A loop asparagine was the most distinctive residue of this site on the JAB domain-containing protein from Arenimonas malthae: two helices of an 87-residue minibinder converged on it. Every structure and binding effect described here was predicted by computation rather than measured.

Target sequence: MPGVRALIGHLPRSLGRVLFEPRITAVVDTHRQVTATAPEAGGILLGFRRPPHLHVADLTEPLPTDERTRMWFHRNQNGHAQAALRHWERTNRTGDYLGEWHTHPEDWPNPSGKDLREWRMLLLEQRRPLVFLIVGIKGRWVGVGSGSAIAPIECVEVD

Starting binder sequence: MLTKEDIKEILREGIKKAKKSKEGYPIVSRILNELMMEGYDFEDIFEKNKISIEDFLELAKEVFSEFNIDFEEYKDELKKRLKNQLQ

This is the structural model for those sequences.
Amino acid sequence: MPGVRALIGHLPRSLGRVLFEPRITAVVDTHRQVTATAPEAGGILLGFRRPPHLHVADLTEPLPTDERTRMWFHRNQNGHAQAALRHWERTNRTGDYLGEWHTHPEDWPNPSGKDLREWRMLLLEQRRPLVFLIVGIKGRWVGVGSGSAIAPIECVEVD
Amino acid sequence: MLTKEDIKEILREGIKKAKKSKEGYPIVSRILNELMMEGYDFEDIFEKNKISIEDFLELAKEVFSEFNIDFEEYKDELKKRLKNQLQ
């Protein structure tokens, strides 16, 4: 039942959790690369840091200025950064950048080496924990990064 | 410093978790997740332990046999994903 349920995962070595609101899964699932020519999609994840928890409440979707192919998504930083600023203002300056999402054309996705290198650069830049979401044809992969470490987390759907 | 037996145990955990999945049998993706849960990129597993992709595939073949799973159905996907992780 895509998009009806929240998604919750447990952060490793922590009492914290990652919560994805039902809207997040509903939107990202519409971008699954179910046809042979569907381009990769992606965007940023937005929400709130409530230590030790991360609450993903909003996202961006592909913008016309983004570069996209079947196997590759390159986010234009200016458009997505402006969306993050608007979210921050809209939430009385409490909202925050929490990470990024994108799609893969395989059923059960895992991050590529390129994904991991890019995410490590984001972690160095942000200097805070980030959440990463990959959407495949049948399943999703979720991970969290802190410092230089990125680890997968198991998520469950809840009402 | 992972031994070959440590790697086989990681493979076993991946297969066990894949068998519990309601949405199918995502053996390869679960194996890759179990490798990541050792906390590192795949270069640490292969470079520091001096294990080639082919060595890993031979260990995988042994473990798949323990579960009566046809390794040849998964070999190409596993090899492709490992190479993609190491790029």

That asparagine, Asn110, shared a target loop with Glu106, Trp108 and Pro111. Nearby lay the strand residues Trp141, Ile150 and Pro152, and a helix bearing Leu116, Arg117 and Arg120. Each variant made swaps in the baseline, the best binder so far, and they were carried forward only if it scored above that baseline.

## Variant 1: positions 23 and 36

Glu23→Lys changed a loop residue that grazed target Trp108, and Met36→Phe a helix 2 residue nestled against target Pro111, Trp141 and Pro152. Predicted affinity fell, and the binder could not be placed reliably. A rigid ring may have fitted poorly where methionine could bend, though neither swap was tested alone.

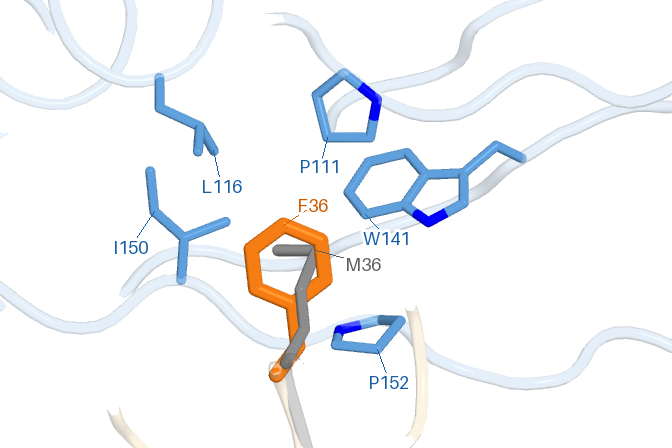
Binder Met36→Phe, old side chain gray and new orange, with target Pro111, Trp141 and Pro152 in blue. Only one of the repeated predictions is pictured each time, with dashes for its possible hydrogen bonds; some don't hold up in repeat predictions, and the text doesn't count them.

## Variant 2: position 30

Arg30→Ala shortened the helix 2 residue that formed a salt bridge with target Glu154. The variant scored far below the baseline. No dependable pose emerged, suggesting that this charge pair helped anchor the helix.

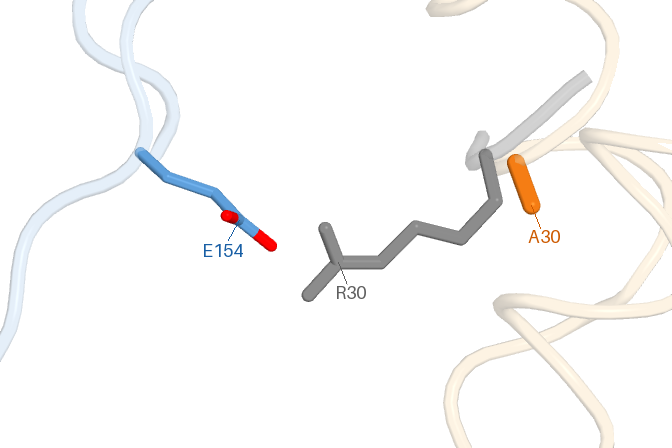
Binder Arg30→Ala with target Glu154.

## Variant 3: position 41

Asp41→Pro replaced a loop residue salt-bridged to target Arg120. Predicted affinity rose sharply, and this became the baseline. Proline only brushed Arg120, but binder Glu43 took over the bridge and binder Gln85 settled against target Leu116. Proline restricts the backbone, so it may have held the loop in a favorable shape.

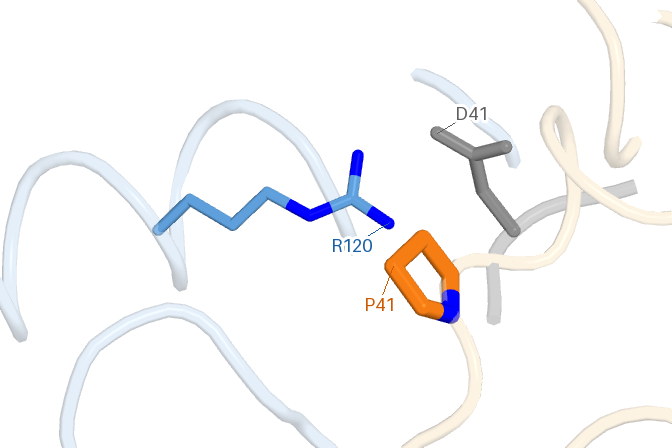
Binder Asp41→Pro with target Arg120.

## Variant 4: positions 23, 36 and 84

Glu23→Lys and Met36→Phe, at target Trp108 and the Trp141 patch respectively, returned with Asn84→Glu. Asn84, in helix 5, had touched target Ser112 and shared a backbone hydrogen bond with Gly113. Predicted affinity fell steeply. With no trustworthy pose the cause stayed uncertain, although the phenylalanine was again a suspect.

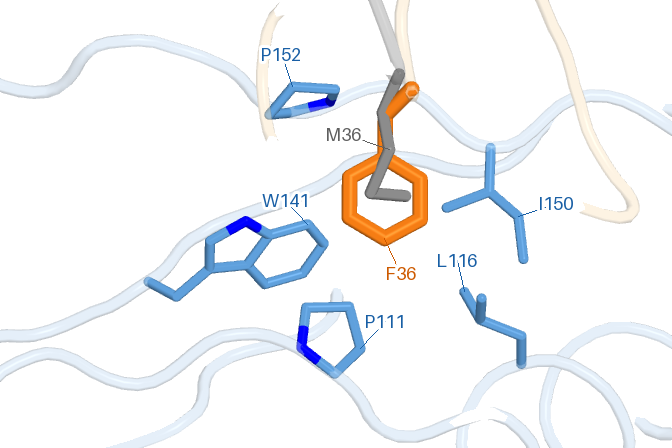
Binder Met36→Phe with target Pro111, Trp141, Ile150 and Pro152.

## Variant 5: position 81

Arg81→Tyr altered a helix 5 residue that salt-bridged target Glu106 and hydrogen-bonded to Asn110 and the Trp108 backbone. It scored far below the baseline. Tyrosine kept only the backbone bond, and binder Gln85 left target Leu116. A neutral ring probably could not replace a flexible cation serving several partners.

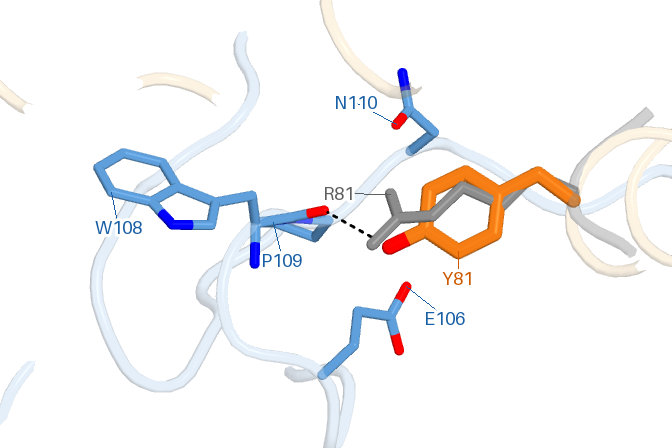
Binder Arg81→Tyr with target Glu106, Trp108 and Asn110.

## Variant 6: position 29

Ser29→Gly removed a helix 2 hydroxyl that bonded to the backbone of target Trp108. Predicted affinity was essentially unchanged, and serine stayed. Glycine retained the main-chain bond to target Asn110, while binder Tyr25 gained hydrogen bonds to target Asn110 and the Pro109 backbone, perhaps offsetting the loss.

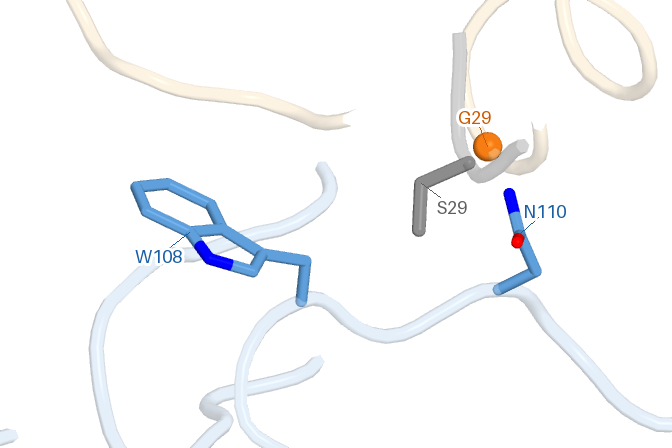
Binder Ser29→Gly with target Trp108 and Asn110.

## Variant 7: positions 36 and 39

Met36→Tyr changed the residue on the target's Trp141 patch, and Gly39→Asp a loop residue that skimmed target Ala149. The pair scored far below the baseline, with no convincing pose. Ring bulk, a charge near a nonpolar surface or lost glycine flexibility could each have contributed.

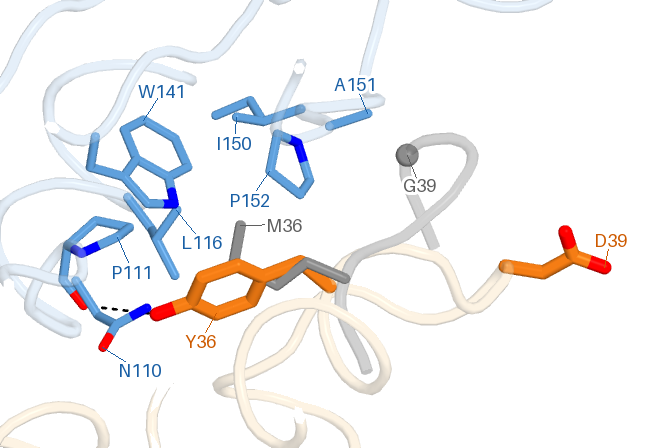
Binder Met36→Tyr and Gly39→Asp with target Pro111, Trp141, Ile150 and Pro152.

## Variant 8: positions 32 and 81

Leu32→Ile changed a helix 2 residue resting on target Asn110, and Arg81→Lys the partner of target Glu106, Trp108 and Asn110. Predicted affinity rose, and both swaps were kept. Isoleucine still rested on Asn110; lysine preserved arginine's polar contacts and also lay against Asn110. The fit may have been snugger, but neither swap could be credited alone.

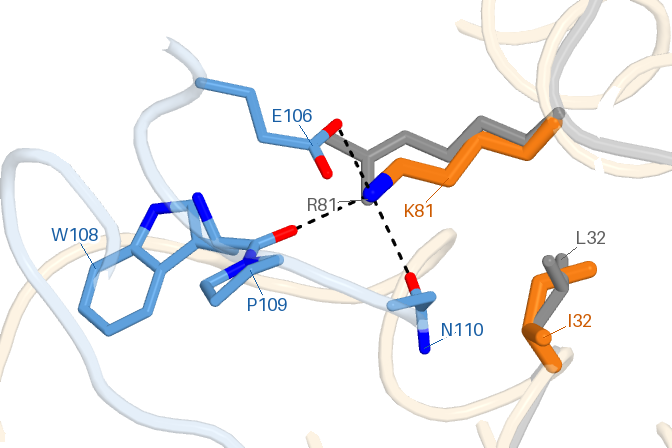
Binder Arg81→Lys and Leu32→Ile with target Glu106, Trp108 and Asn110.

## Variant 9: positions 15, 29 and 42

Ile15→Val lay in helix 1, without a lasting target contact; Ser29→Thr faced target Trp108 and Asn110; Phe42→Val changed a helix 3 residue grazing target Arg120. The variant scored above the baseline and replaced it. Neither valine held a target contact. Threonine lay against Trp108 and bonded to its backbone, while binder Gly39 gained a backbone hydrogen bond with target Ile150. Either new bond might have helped, but the swaps were not separated.

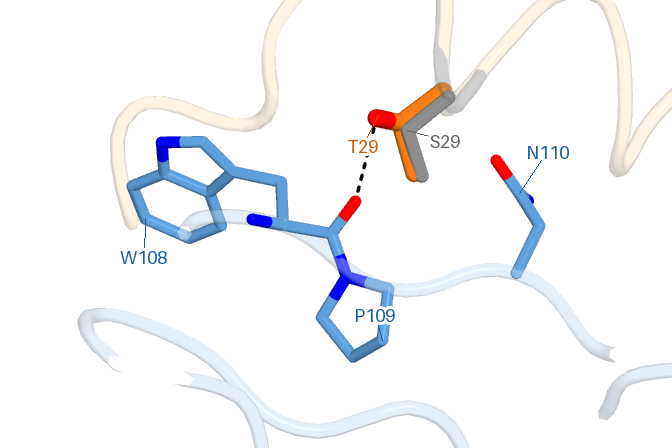
Binder Ser29→Thr with target Trp108, Pro109 and Asn110.

## Variant 10: positions 23, 25 and 36

Glu23→Asn and Tyr25→Thr changed loop residues that respectively brushed and leaned on target Trp108, while Met36→Ile changed the contact with target Pro111, Leu116, Trp141 and Pro152. Predicted affinity fell. Asn23 bonded to target Glu154, but Thr25 hardly reached Trp108, Ile36 missed Trp141, and the bond to target Ile150 disappeared. Lost packing plausibly outweighed the polar gains.

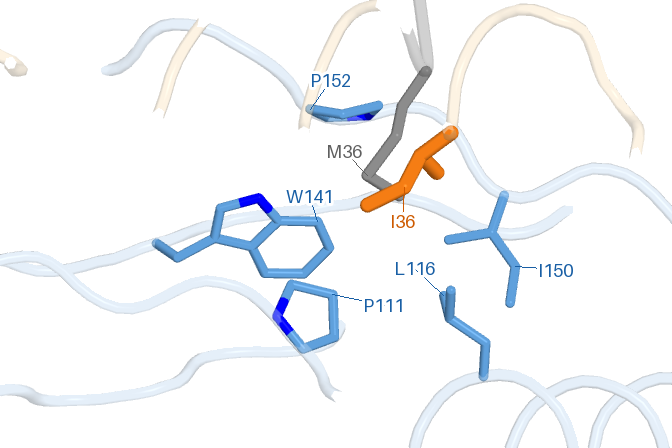
Binder Met36→Ile with target Pro111, Leu116, Trp141 and Pro152.

## Variant 11: positions 33, 36 and 39

Asn33→Asp altered a helix 2 residue hydrogen-bonded to target Asn110 and Trp141. With it came Met36→Leu on the nonpolar patch and Gly39→Leu at the backbone link to target Ile150. This variant scored far below the baseline. Asp33 kept its bonds, but Leu36 lost target Pro111 and Leu39 lost Ile150. Those losses, or partial burial of the new charge, may have outweighed new packing by binder Tyr40.

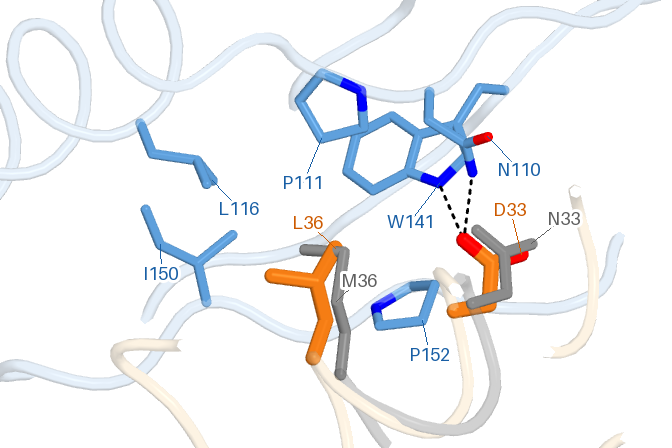
Binder Met36→Leu and Asn33→Asp with target Asn110, Pro111 and Trp141.

## Variant 12: position 36

Met36→Ile came alone, at the contact with target Pro111, Leu116, Trp141 and Pro152. Predicted affinity fell. Isoleucine lost Trp141, and elsewhere binder Gly39, Asn84 and Gln85 lost target Ile150, Ser112 and Leu116, respectively. The shorter, branched side chain apparently lacked methionine's reach and shifted how the binder sat.

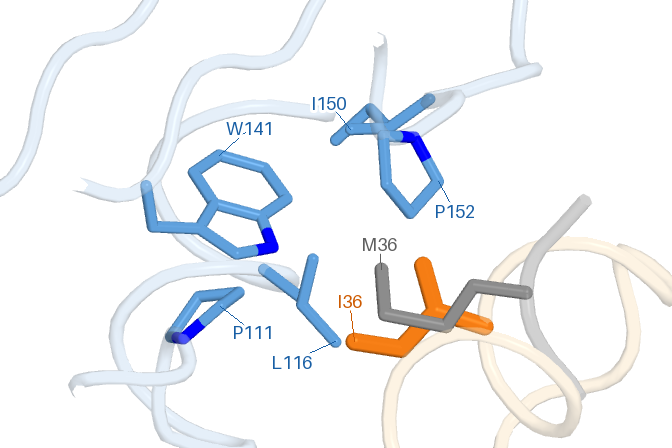
Binder Met36→Ile with target Leu116, Trp141 and Ile150.

## Variant 13: positions 25, 41 and 87

Tyr25→Asp and Pro41→Ala replaced loop residues lying against target Trp108 and Arg120, respectively; Gln87→Glu changed the terminal residue, whose backbone bonded to target Arg117. The combination scored below the baseline. All three contacts faded or vanished, as did the bond to target Ile150. A regained bridge from binder Glu43 to Arg120 seemingly did not compensate.

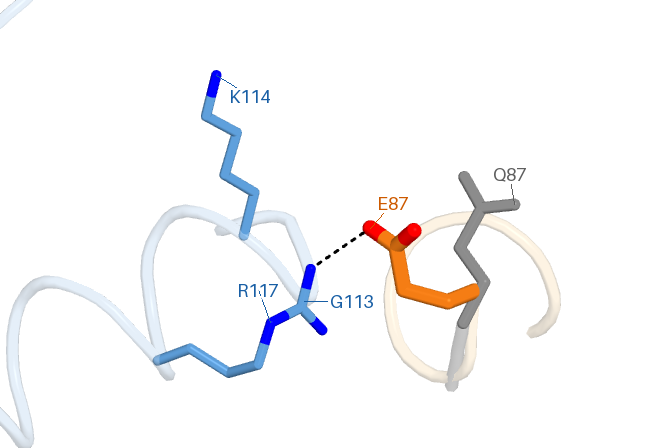
Binder Gln87→Glu with target Gly113, Lys114 and Arg117.

## Variant 14: positions 25, 30 and 33

Tyr25→Leu, Arg30→Tyr and Asn33→Thr changed the respective partners of target Trp108, Glu154, and Asn110 with Trp141. Predicted affinity fell a long way, and the pose became uncertain. Removing the salt bridge might have sufficed, given variant 2, though the other swaps could have contributed.

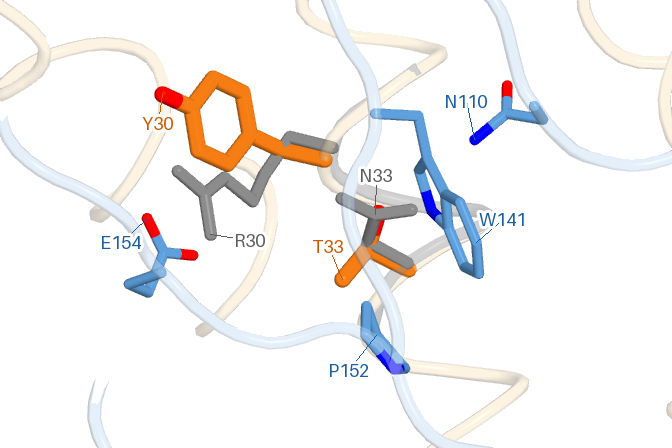
Binder Asn33→Thr and Arg30→Tyr, overlaid on the baseline's pose, with target Asn110, Trp141 and Glu154.

## Variant 15: position 81

Lys81→Leu exchanged the amine that engaged target Glu106, Trp108 and Asn110 for a hydrocarbon. It scored far below the baseline. Leucine merely grazed Asn110, and binder Thr29 and Gly39 lost their hydrogen bonds to the target. Like tyrosine earlier, it pointed to a need for a long, positively charged donor.

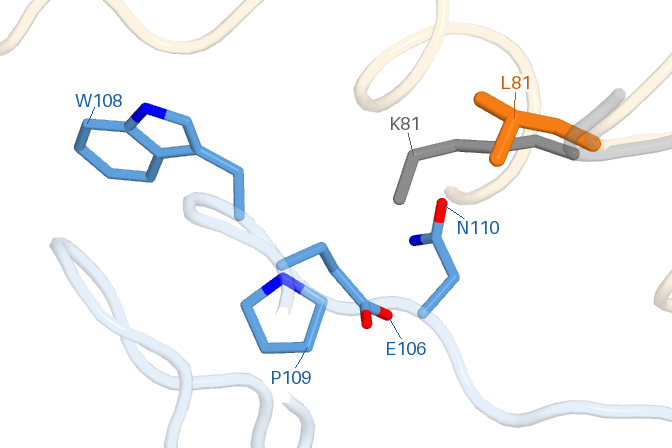
Binder Lys81→Leu with target Glu106, Trp108 and Asn110.

## Variant 16: positions 38, 41 and 43

Glu38→Gln changed a loop residue brushing target Arg13. Pro41→Lys and, in helix 3, Glu43→Gln changed residues in close and light contact, respectively, with target Arg120. Predicted affinity fell. Neither glutamine held a contact, Lys41 put a like charge beside Arg120, and the bond to target Ile150 was lost. Repulsion was a likely contributor.

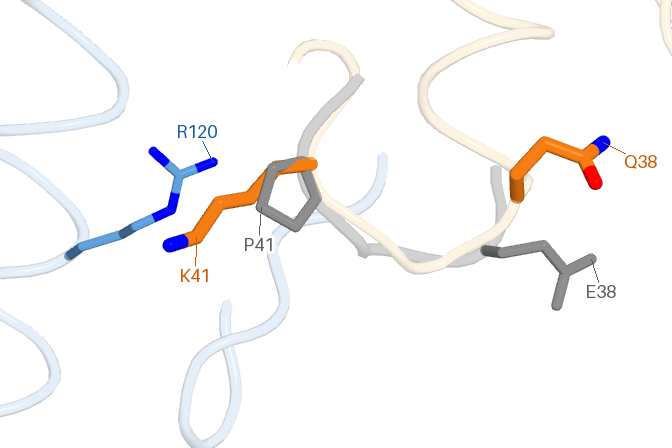
Binder Pro41→Lys and Glu38→Gln with target Arg120.

## Variant 17: positions 23 and 86

Glu23→Asn altered a glancing contact with target Trp108 and Cys155, and Leu86→Phe a helix 5 residue with no regular target partner. The variant scored far below the baseline. Asn23 still skimmed Trp108, and Phe86 found no partner. Binder Gly39, Asn84 and Gln85 lost contacts while Tyr40 gained some, hinting at a shifted pose, but the local contacts did not explain so large a fall.

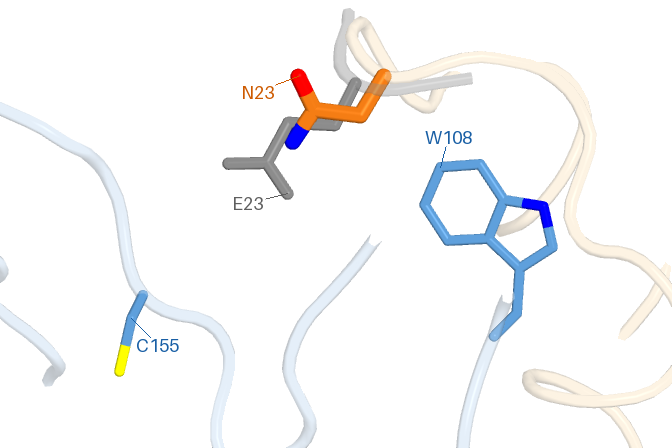
Binder Glu23→Asn with target Trp108 and Cys155.

## Variant 18: positions 23 and 36

Glu23→Asn, beside target Trp108 and Cys155, accompanied Met36→Ile on the Trp141 patch. Predicted affinity fell. Asn23 only brushed target Trp108 and Glu154, and the contact losses matched variant 12, so isoleucine was probably enough to explain the result.

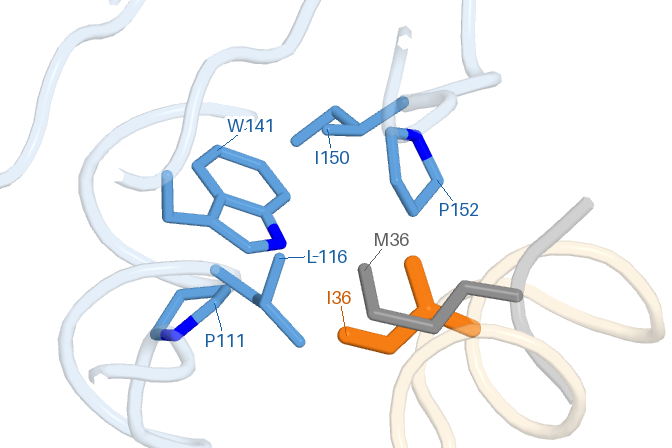
Binder Met36→Ile with target Pro111, Trp141 and Pro152.

## What the target favored

Variant 9 was the best overall, with a confidently modelled interface and predicted affinity far above the start. It carried Ile15→Val, Ser29→Thr, Leu32→Ile, Asp41→Pro, Phe42→Val and Arg81→Lys.

Final binder sequence: MLTKEDIKEILREGVKKAKKSKEGYPIVTRIINELMMEGYPVEDIFEKNKISIEDFLELAKEVFSEFNIDFEEYKDELKKKLKNQLQ

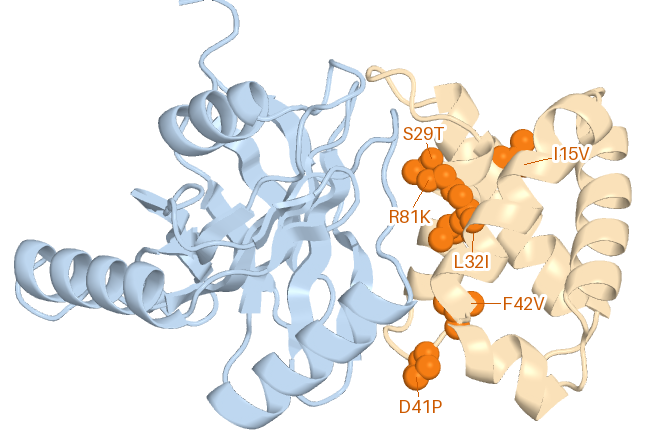
The final complex, target pale blue and binder pale orange, with side chains that differ from the start as orange spheres.

The predictions favored two positive anchors on the binder: Arg30 for target Glu154, and lysine or arginine at 81 for target Glu106 and its loop. They preferred long, flexible methionine at 36 on the target's Trp141 patch, and proline at 41 beside target Arg120. Less cleanly tested were binder Tyr25 against target Trp108, neutral Asn33 bonding to target Asn110 and Trp141, and Gly39 pairing with the target's Ile150 backbone. Binder position 29 tolerated glycine, serine or threonine.

The predictions argued against neutralizing either anchor or putting isoleucine at 36. From combined swaps only, they also discouraged aromatic rings at 36, larger residues at 39 and positive charge beside target Arg120.